The binder covered a largely hydrophobic surface of the target, a CENP-V/GFA domain-containing protein from unclassified Paracoccaceae. That surface took in several strands and neighbouring loops, a helical stretch near the C-terminus, and the tail beyond it. Every structure and binding outcome described here was computed, not measured.

Target sequence: MTKLAGSCQCGSITFSSELEPMFVNQCNCERCRKMFGVVQASAIFADHEVEFNGEPSIYTFEGGSGGKIHAHFCPICATKTHFYADALDGLVGIVLGTIDDNHKYPPNSEIFTNYKLNWLKDNGCITESFEEAAVYERLEKVIKSLEDRDIL

Starting binder sequence: SDAGLSPSEKAAKRELKEKVKDLIYEYAAKYLAIKAAGDKSFNPEEFMANMDKELDKILADVLKNESAAFRALQRQNSHIAAHAGMHNYLV

In silico complex, binder last:
């Protein structure tokens, strides 16, 4: 039974899942800002949990760790829909804005807040904020989410 | 879920859960130390390959007496968990 679905702006690339995201994170780094506009908010799944349709194009760049990130986008409307990281095998990140009813899945954490635009303060949905990559407290929340999903 | 698992499978899953959590915390700490040291030679794929090797050792030890089907499922889930746990550090 489908719990989540979405598409690029023009509908040429679609996706669906019977599961909800493992977690949703907001990245404020400058690379993400250039790639995605203001911030990158992504919903993380195991790759096998999501069914994709359509023919995306791929743009490859270096992420914050220096590892390769493969951003998939619609060649017709330019919407970035999902990405894979070479260092993180078996996972896919879904661009939050491409998910139908994305208001159901607010980011509950953010990273790289030392790069955060001054006018984006206090959006009300973030419960954990970190100046750099995640710290131990943030890892605890990810671990709990994995336990609740019975992956861990 | 634990539904339908034998007592041996439940015990193994419980032990595996704790050891995989410890591994994720260990590697998060290693990553933060590498970042603090400013090591420009850091290779995230090699870093995660080392974590995967340690995970394989944990899986082999904890699941040595379990069925092949149970071992395969726990391996898939543990790999996903380890990589998901490291996600926000390595993107």
């Amino acid at each position: 039974m489908t719990k989540l679905a979405g598409s690029c702006q023009c509908g040429s690339i679609t996706f669906s899942s019977e599961l909800e995201p493992m977690f949703v994170n907001q990245c404020n780094c400058e690379r993400c800002r250039k790639m995605f506009g203001v911030v990158q908010a992504s919903a993380i799944f195991a790759d096998h949990e999501v069914e994709f349709n359509g023919e995306p194009s791929i743009y490859t760049f270096e992420g914050g760790s220096g590892g390769k990130i493969h951003a998939h986008f619609c060649p017709i409307c330019a919407t970035k829909t999902h990405f894979y990281a070479d260092a993180l095998d078996g996972l896919v990140g879904i661009v939050l804005g491409t998910i139908d009813d994305n208001h159901k899945y607010p980011p509950n954490s953010e990273i790289f807040t030392n790069y955060k635009l001054n006018w984006l303060k206090d959006n009300g949905c973030i419960t954990e904020s970190f100046e750099e990559a995640a710290v131990y407290e943030r890892l605890e929340k990810v671990i709990k989410s994995l336990e609740d999903r019975d992956i861990l | 879920s634990d539904a339908g698992l034998s007592p041996s499978e439940k015990a193994a899953k419980r032990e595996l859960k704790e050891k995989v959590k410890d591994l994720i915390y260990e590697y998060a700490a290693k990553y933060l130390a590498i970042k603090a040291a400013g090591d420009k030679s850091f290779n995230p794929e090699e870093f995660m390959a080392n974590m995967d090797k340690e995970l394989d050792k944990i899986l082999a030890d904890v699941l040595k007496n379990e069925s092949a089907a149970f071992r395969a499922l726990q391996r898939q889930n543990s790999h996903i968990a380890a990589h998901a746990g490291m996600h926000n550090y390595l993107v």

The starting design, a 91-residue minibinder, served as the first reference. Its first helix lay along the target's C-terminal helix and tail, its second met the loops around target Ser65 and Ala87, and its third crossed the strands and the loop bearing target Leu88.

The I80T mutant was expected to bind about as well as the reference and was not kept. In the binder's third helix, Ile80 had rested against target Met22, Ala46 and Ile151. The smaller, more polar threonine retained Met22 and Ile151 but lost Ala46, while binder Gln76 reached target His48. Being branched like isoleucine, threonine probably preserved enough of the fit.

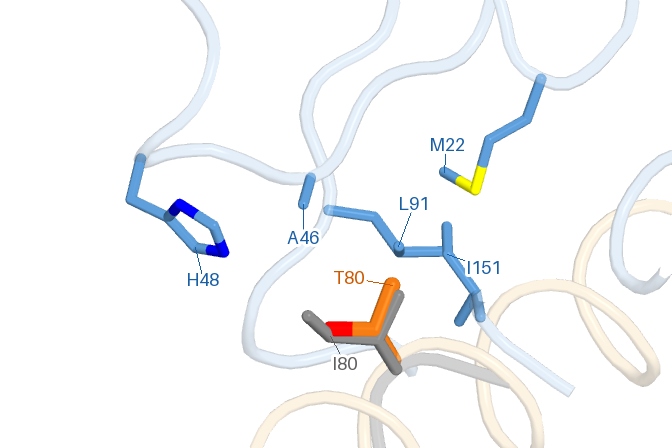
I80T, with the old side chain in gray, the new one in orange, and target Met22, Ala46, His48, Leu91 and Ile151 in blue. Here and below, any dashes link polar atoms that lie close in one sampled model; the text follows the consensus of the predictions, so the two can differ.

Pairing V20A with V91F left predicted binding essentially unchanged, and neither mutation was retained. In the first helix, Ala20 gave up most of valine's contact with target Leu152. At the binder's C-terminus, Phe91 kept the backbone hydrogen bond to target Gly64 and added packing against target Ile69, Phe83 and Ala85. A loss and a gain may have cancelled, or both may have mattered little.

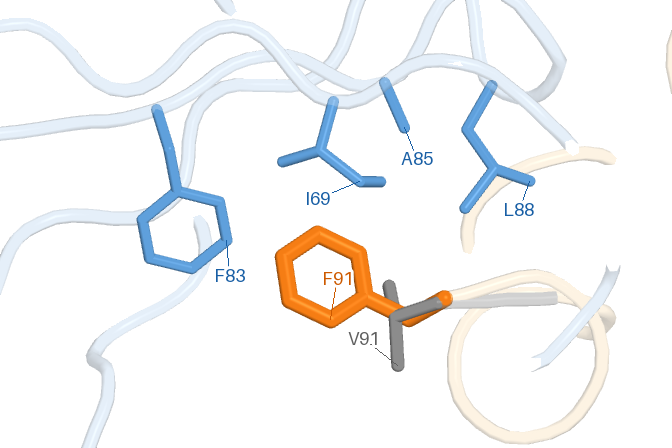
V91F with target Ile69, Phe83, Ala85 and Leu88.

I24M was expected to give a stronger binder, and this mutant became the reference. Met24, in the first helix, touched target Leu139 and Ile143 just as isoleucine had. Elsewhere, binder Leu32 met target Val135, binder Asn88 met target Ile111, and binder Tyr89 hydrogen-bonded to target Arg138, although some other packing disappeared. The flexible, unbranched methionine may have let the helices settle more comfortably on this nonpolar surface.

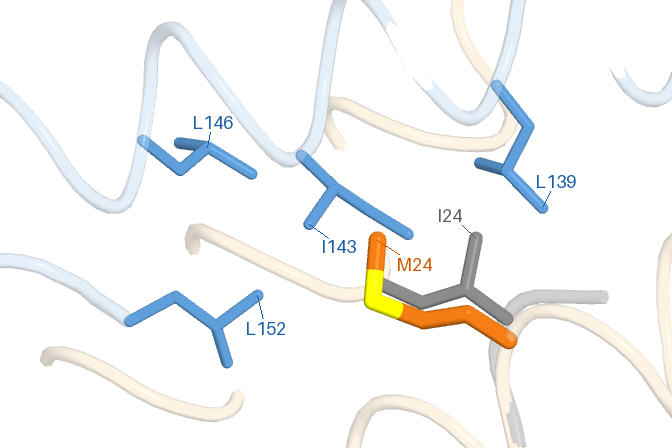
I24M with target Leu139, Ile143, Leu146 and Leu152.

With M86G, the design was expected to be neither a stronger nor a weaker binder, so the reference stood. Met86 in the third helix had only grazed target Leu88, and glycine did the same. Contacts shifted in both directions elsewhere, but the methionine side chain itself appeared to contribute little to the interface.

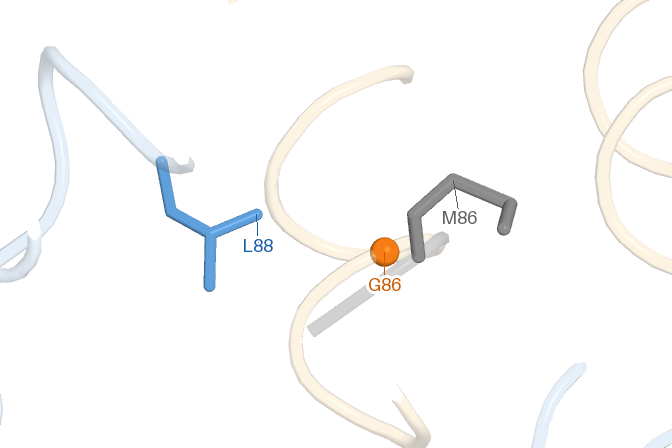
M86G with target Leu88.

The Y25S mutant was expected to be a weaker binder and was set aside. From the first helix, Tyr25 had spread over Tyr136, Leu139 and Ile143 of the target's helix. Serine hardly reached Tyr136 and Leu139 and lost Ile143 altogether. A short polar side chain probably could not cover the hydrophobic ridge that the aromatic ring had buried.

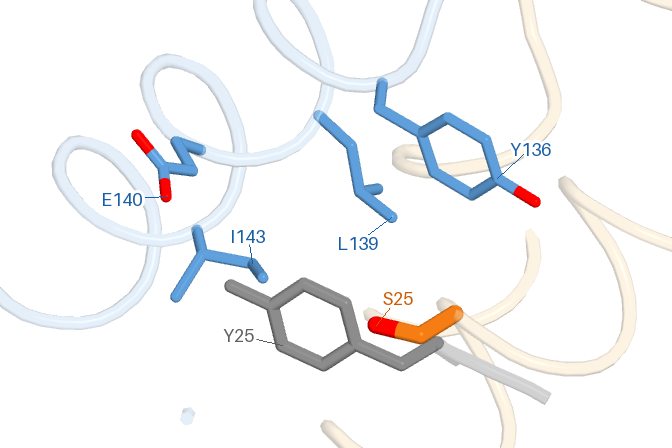
Y25S with target Tyr136, Leu139, Glu140 and Ile143.

G85A yielded what was expected to be a stronger binder, and it joined I24M in the reference. Like glycine, Ala85 made only glancing contact with target Leu139 and Val142, so direct packing did not explain the gain. Alanine favors helical structure and may have steadied the third helix. Among the accompanying shifts, binder Met24 reached target Leu152, while binder His87 left target Leu91.

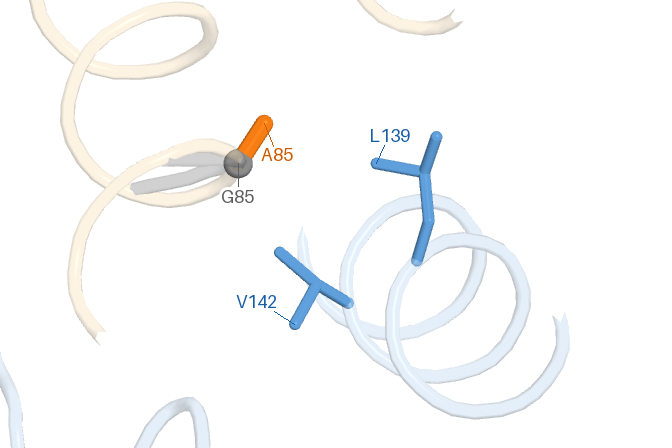
G85A with target Leu139 and Val142.

H87W was expected to make the binder weaker, and histidine stayed. In the third helix, His87 had nestled among target Phe23, Ile44 and Leu88. Tryptophan kept these and extended to target Phe83, Leu91 and Gly93, but binder Tyr89 and Val91 lost their backbone hydrogen bonds to target Ser65. The bulkier ring may have gained its packing by displacing the end of the binder.

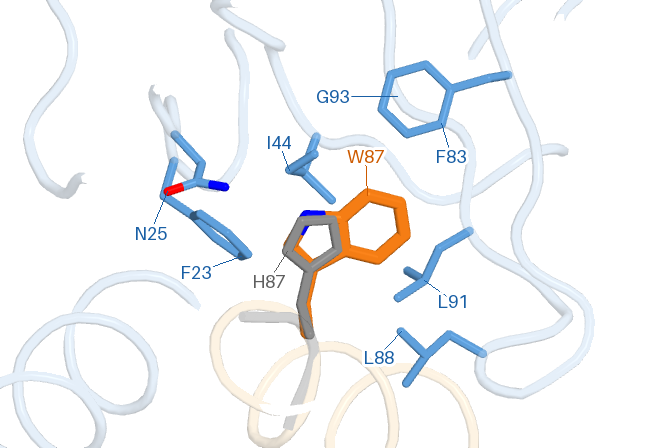
H87W with target Phe23, Asn25, Ile44, Phe83, Leu88, Leu91 and Gly93.

A far weaker binder was expected from N77I, which was discarded. Both asparagine and isoleucine at this third-helix position lay against target Ile151. Nearby, binder Ile80 traded target Ile151 for target Met22, and binder Ala84 parted from target Leu91. A branched, nonpolar side chain may have shifted the helix, but the contacts did not account for so large an effect.

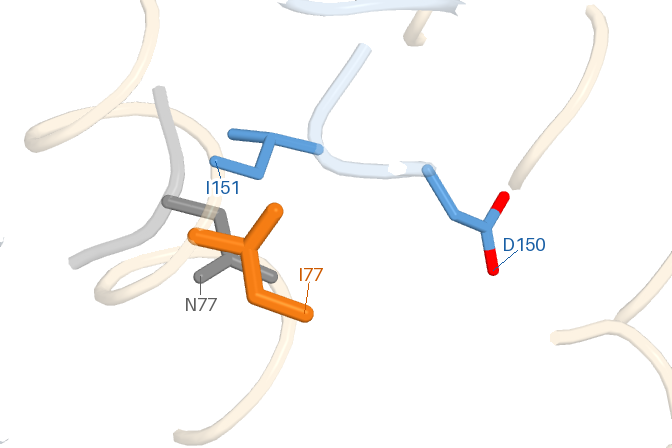
N77I with target Asp150 and Ile151.

The mutant combining K17R and H83K was expected to be a stronger binder, and both mutations entered the reference. In the first helix, Lys17 had formed a salt bridge with target Glu147; arginine instead hydrogen-bonded to the backbone of target Leu152 while still lying against that residue. In the third helix, Lys83 kept histidine's packing with target Leu88, Asp89 and Leu91 but lost its hydrogen bond to the Asp89 backbone. Arginine may have suited the target's C-terminus, and lysine the acidic loop, though neither could be credited separately.

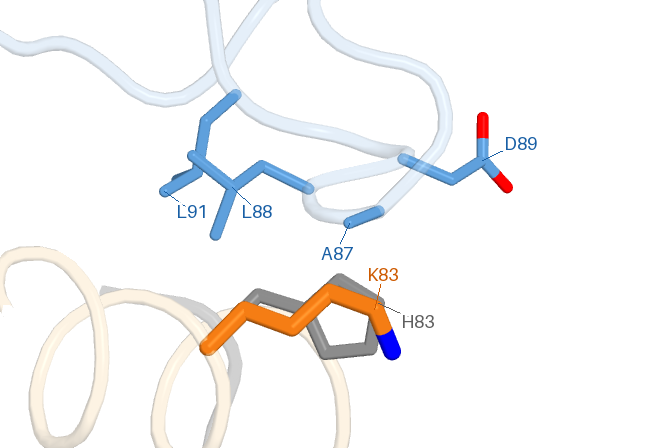
H83K with target Ala87, Leu88, Asp89 and Leu91.

The L32Y mutant was expected to be a much weaker binder and went no further. Leu32, in the first helix, had fitted among target Phe130, Glu132 and Val135. Tyrosine stayed against Phe130 and Val135 and added a hydrogen bond to the Phe130 backbone, but lost Glu132. The long, flat ring may have suited the space less well, although this modest change in contacts left the size of the drop unexplained.

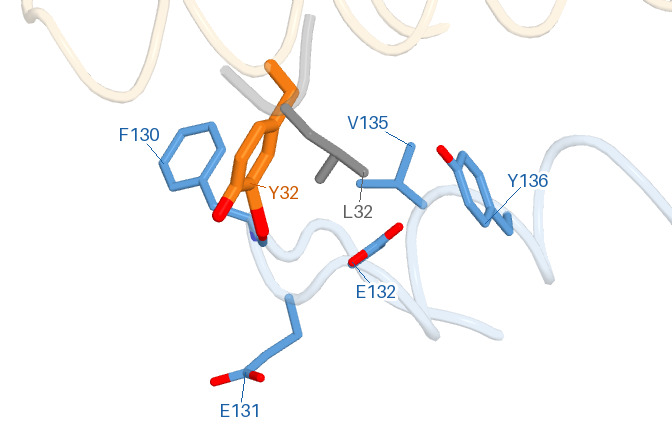
L32Y with target Phe130, Glu131, Glu132, Val135 and Tyr136.

Q76F was expected to produce a far weaker binder, leaving the reference in place. Gln76 in the third helix had scarcely met target His48, whereas phenylalanine pressed against it. Farther along, the backbones of binder Ala84 and Ala85 lost their hydrogen bonds to target Arg138, and binder Asn88 lost contact with that arginine too. New packing at the rim may have pulled the helix out of a better position.

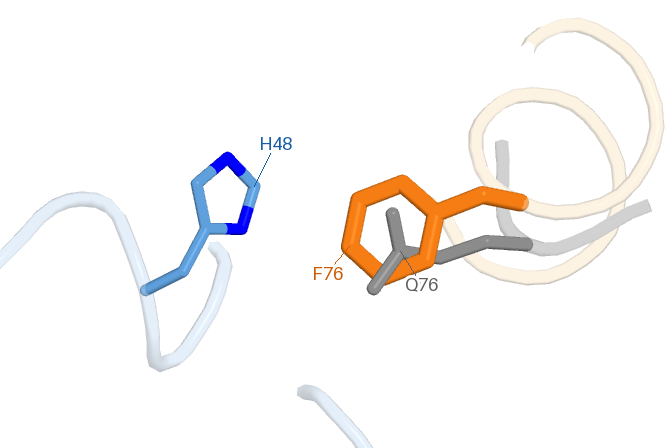
Q76F with target His48.

Together, K10R and K83H were expected to make a much weaker binder, and both were dropped. Binder position 10 had no lasting contact with the target as either lysine or arginine. Binder His83 regained its hydrogen bond to the backbone of target Asp89 and kept target Leu88 and Leu91, but no longer packed against Asp89. This was consistent with a preference for positive charge near the aspartate, though an indirect effect of K10R could not be excluded.

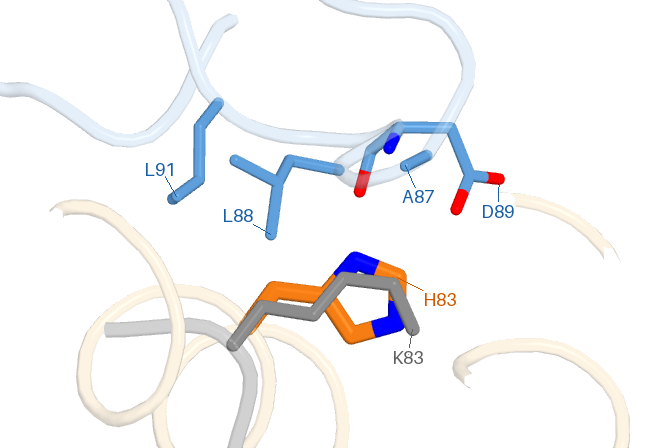
K83H with target Ala87, Leu88, Asp89 and Leu91.

For K35F, the expectation was a far weaker binder, so lysine remained. Lys35 in the first helix had leaned on target Phe130, whereas phenylalanine found no stable partner on the target. Binder Tyr31 also came away from Phe130, and the backbone hydrogen bonds to target Arg138 vanished. A flexible, positively charged lysine can lie favorably across an aromatic face, an arrangement the rigid ring may have been unable to replace.

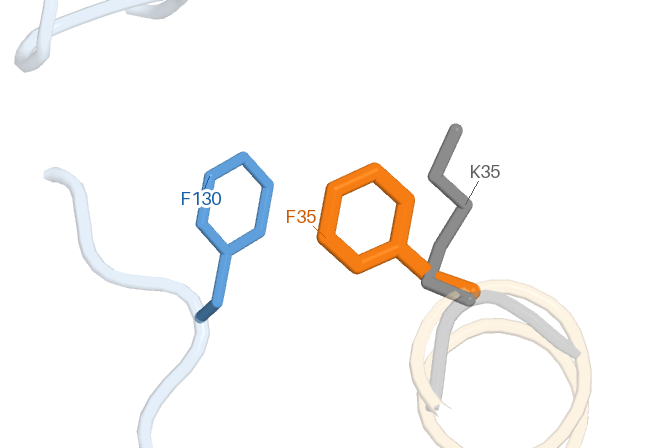
K35F with target Phe130, the old binder laid onto the new pose.

The L73R mutant was expected to be a comparable binder and was not adopted. Neither leucine nor arginine at this third-helix position engaged the target consistently, and the only addition was a contact between binder Pro44 and target Gly66. The new charge was probably tolerated because it lay outside the interface.

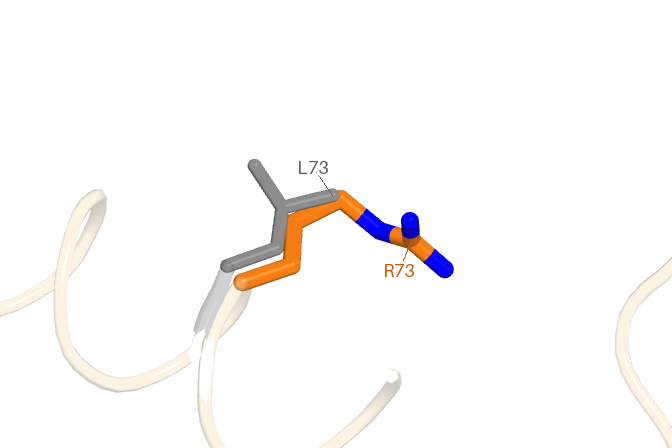
L73R, with no target residue near enough to be drawn.

L90R was expected to leave the binder much weaker and was rejected. At the end of the third helix, Leu90 had touched target Leu88 and made a backbone hydrogen bond to target Ser65. Arginine still reached Leu88, but that bond was lost, as were those from binder Ala84 and Ala85 to target Arg138. A long, charged side chain beside a hydrophobic partner may have unseated this end of the helix.

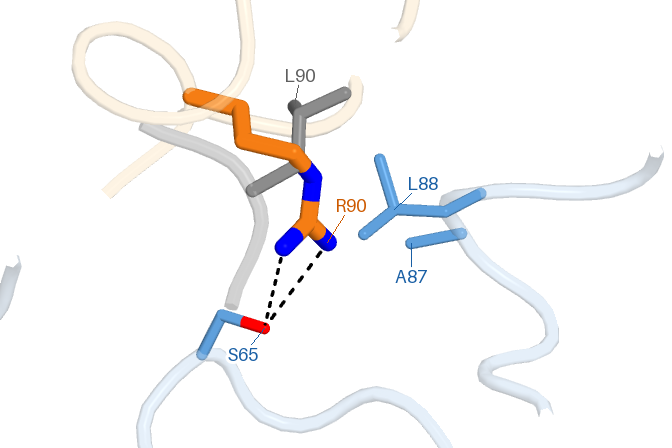
L90R with target Ser65, Ala87 and Leu88.

Carrying both R17K and H87W, the next mutant was expected to be a weaker binder and did not replace the reference. Binder Lys17 touched target Glu147 and Leu152 without arginine's hydrogen bond to the Leu152 backbone. Binder Trp87 again added target Phe83, Leu91 and Gly93, while binder Ala84 lost its bond to target Arg138. Since H87W alone had been unfavorable earlier, the share due to R17K was uncertain.

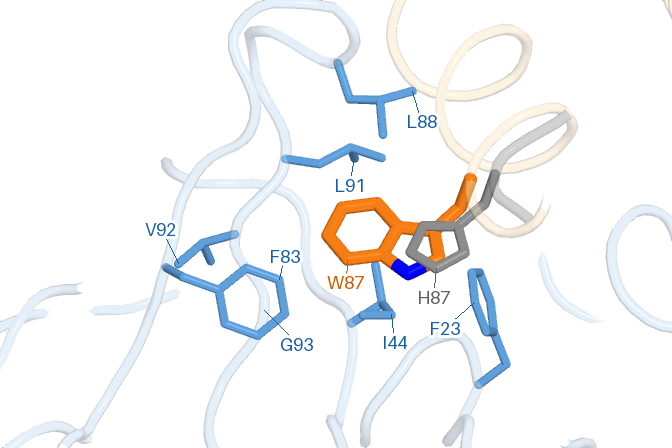
H87W with target Phe23, Ile44, Phe83, Leu88, Leu91, Val92 and Gly93.

M24I combined with H87W was expected to give a weaker binder, and the reference held. Binder Ile24 kept only target Leu139, where methionine had also reached target Ile143 and Leu152, and binder Tyr31 and Leu32 separated from target Phe130. Binder Trp87 made the same broad contacts as before. Each mutation ran against an earlier single-mutation result, so both may have contributed.

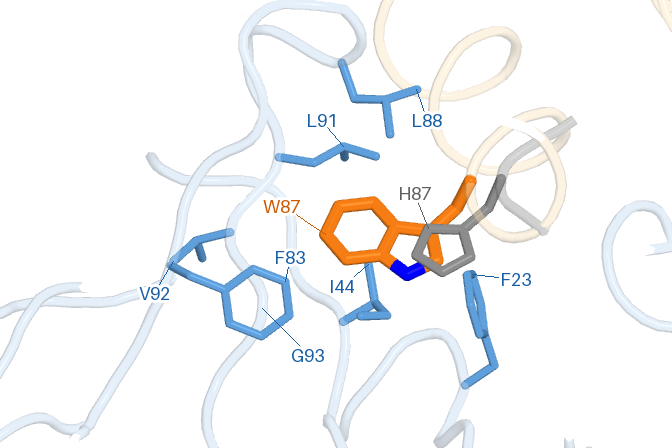
H87W among target Phe23, Ile44, Phe83, Leu88, Leu91, Val92 and Gly93.

The best design overall carried K17R, I24M, H83K and G85A. It was expected to be a far stronger binder than the starting design, and its interface was predicted with confidence.

Final binder sequence: SDAGLSPSEKAAKRELREKVKDLMYEYAAKYLAIKAAGDKSFNPEEFMANMDKELDKILADVLKNESAAFRALQRQNSHIAAKAAMHNYLV

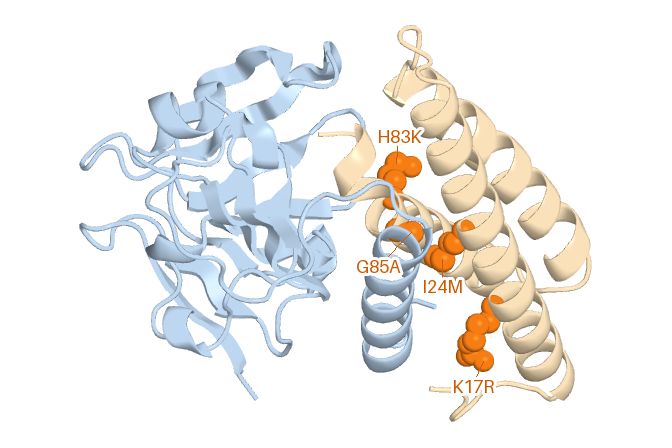
The whole final complex, with the target in pale blue, the binder in pale orange, and side chains that differ from the start as orange spheres.

On the binder's first helix, the predictions favored flexible, hydrophobic Met24 and aromatic Tyr25 over target Leu139 and Ile143, with aliphatic Leu32 and long, cationic Lys35 beside target Phe130. On the third helix, they favored small, polar Asn77 next to target Ile151, helix-forming Ala85, the modest ring of His87 against target Phe23 and Ile44, and nonpolar Leu90 against target Leu88. Binder Arg17 and Lys83 were favored as a pair, placing positive charges near the target's C-terminus and its Asp89. Binder positions 73, 80 and 86 tolerated the substitutions tried, as did 20 and 91 when changed together.

The predictions argued against serine at binder position 25, isoleucine at 77, arginine at 90, and the bulky aromatics tried at 32, 35, 76 and 87. Several of these mutants lost hydrogen bonds between the binder's backbone and target Ser65 or Arg138, suggesting that side chains which kept the helices seated served predicted binding better than those which simply touched more of the target.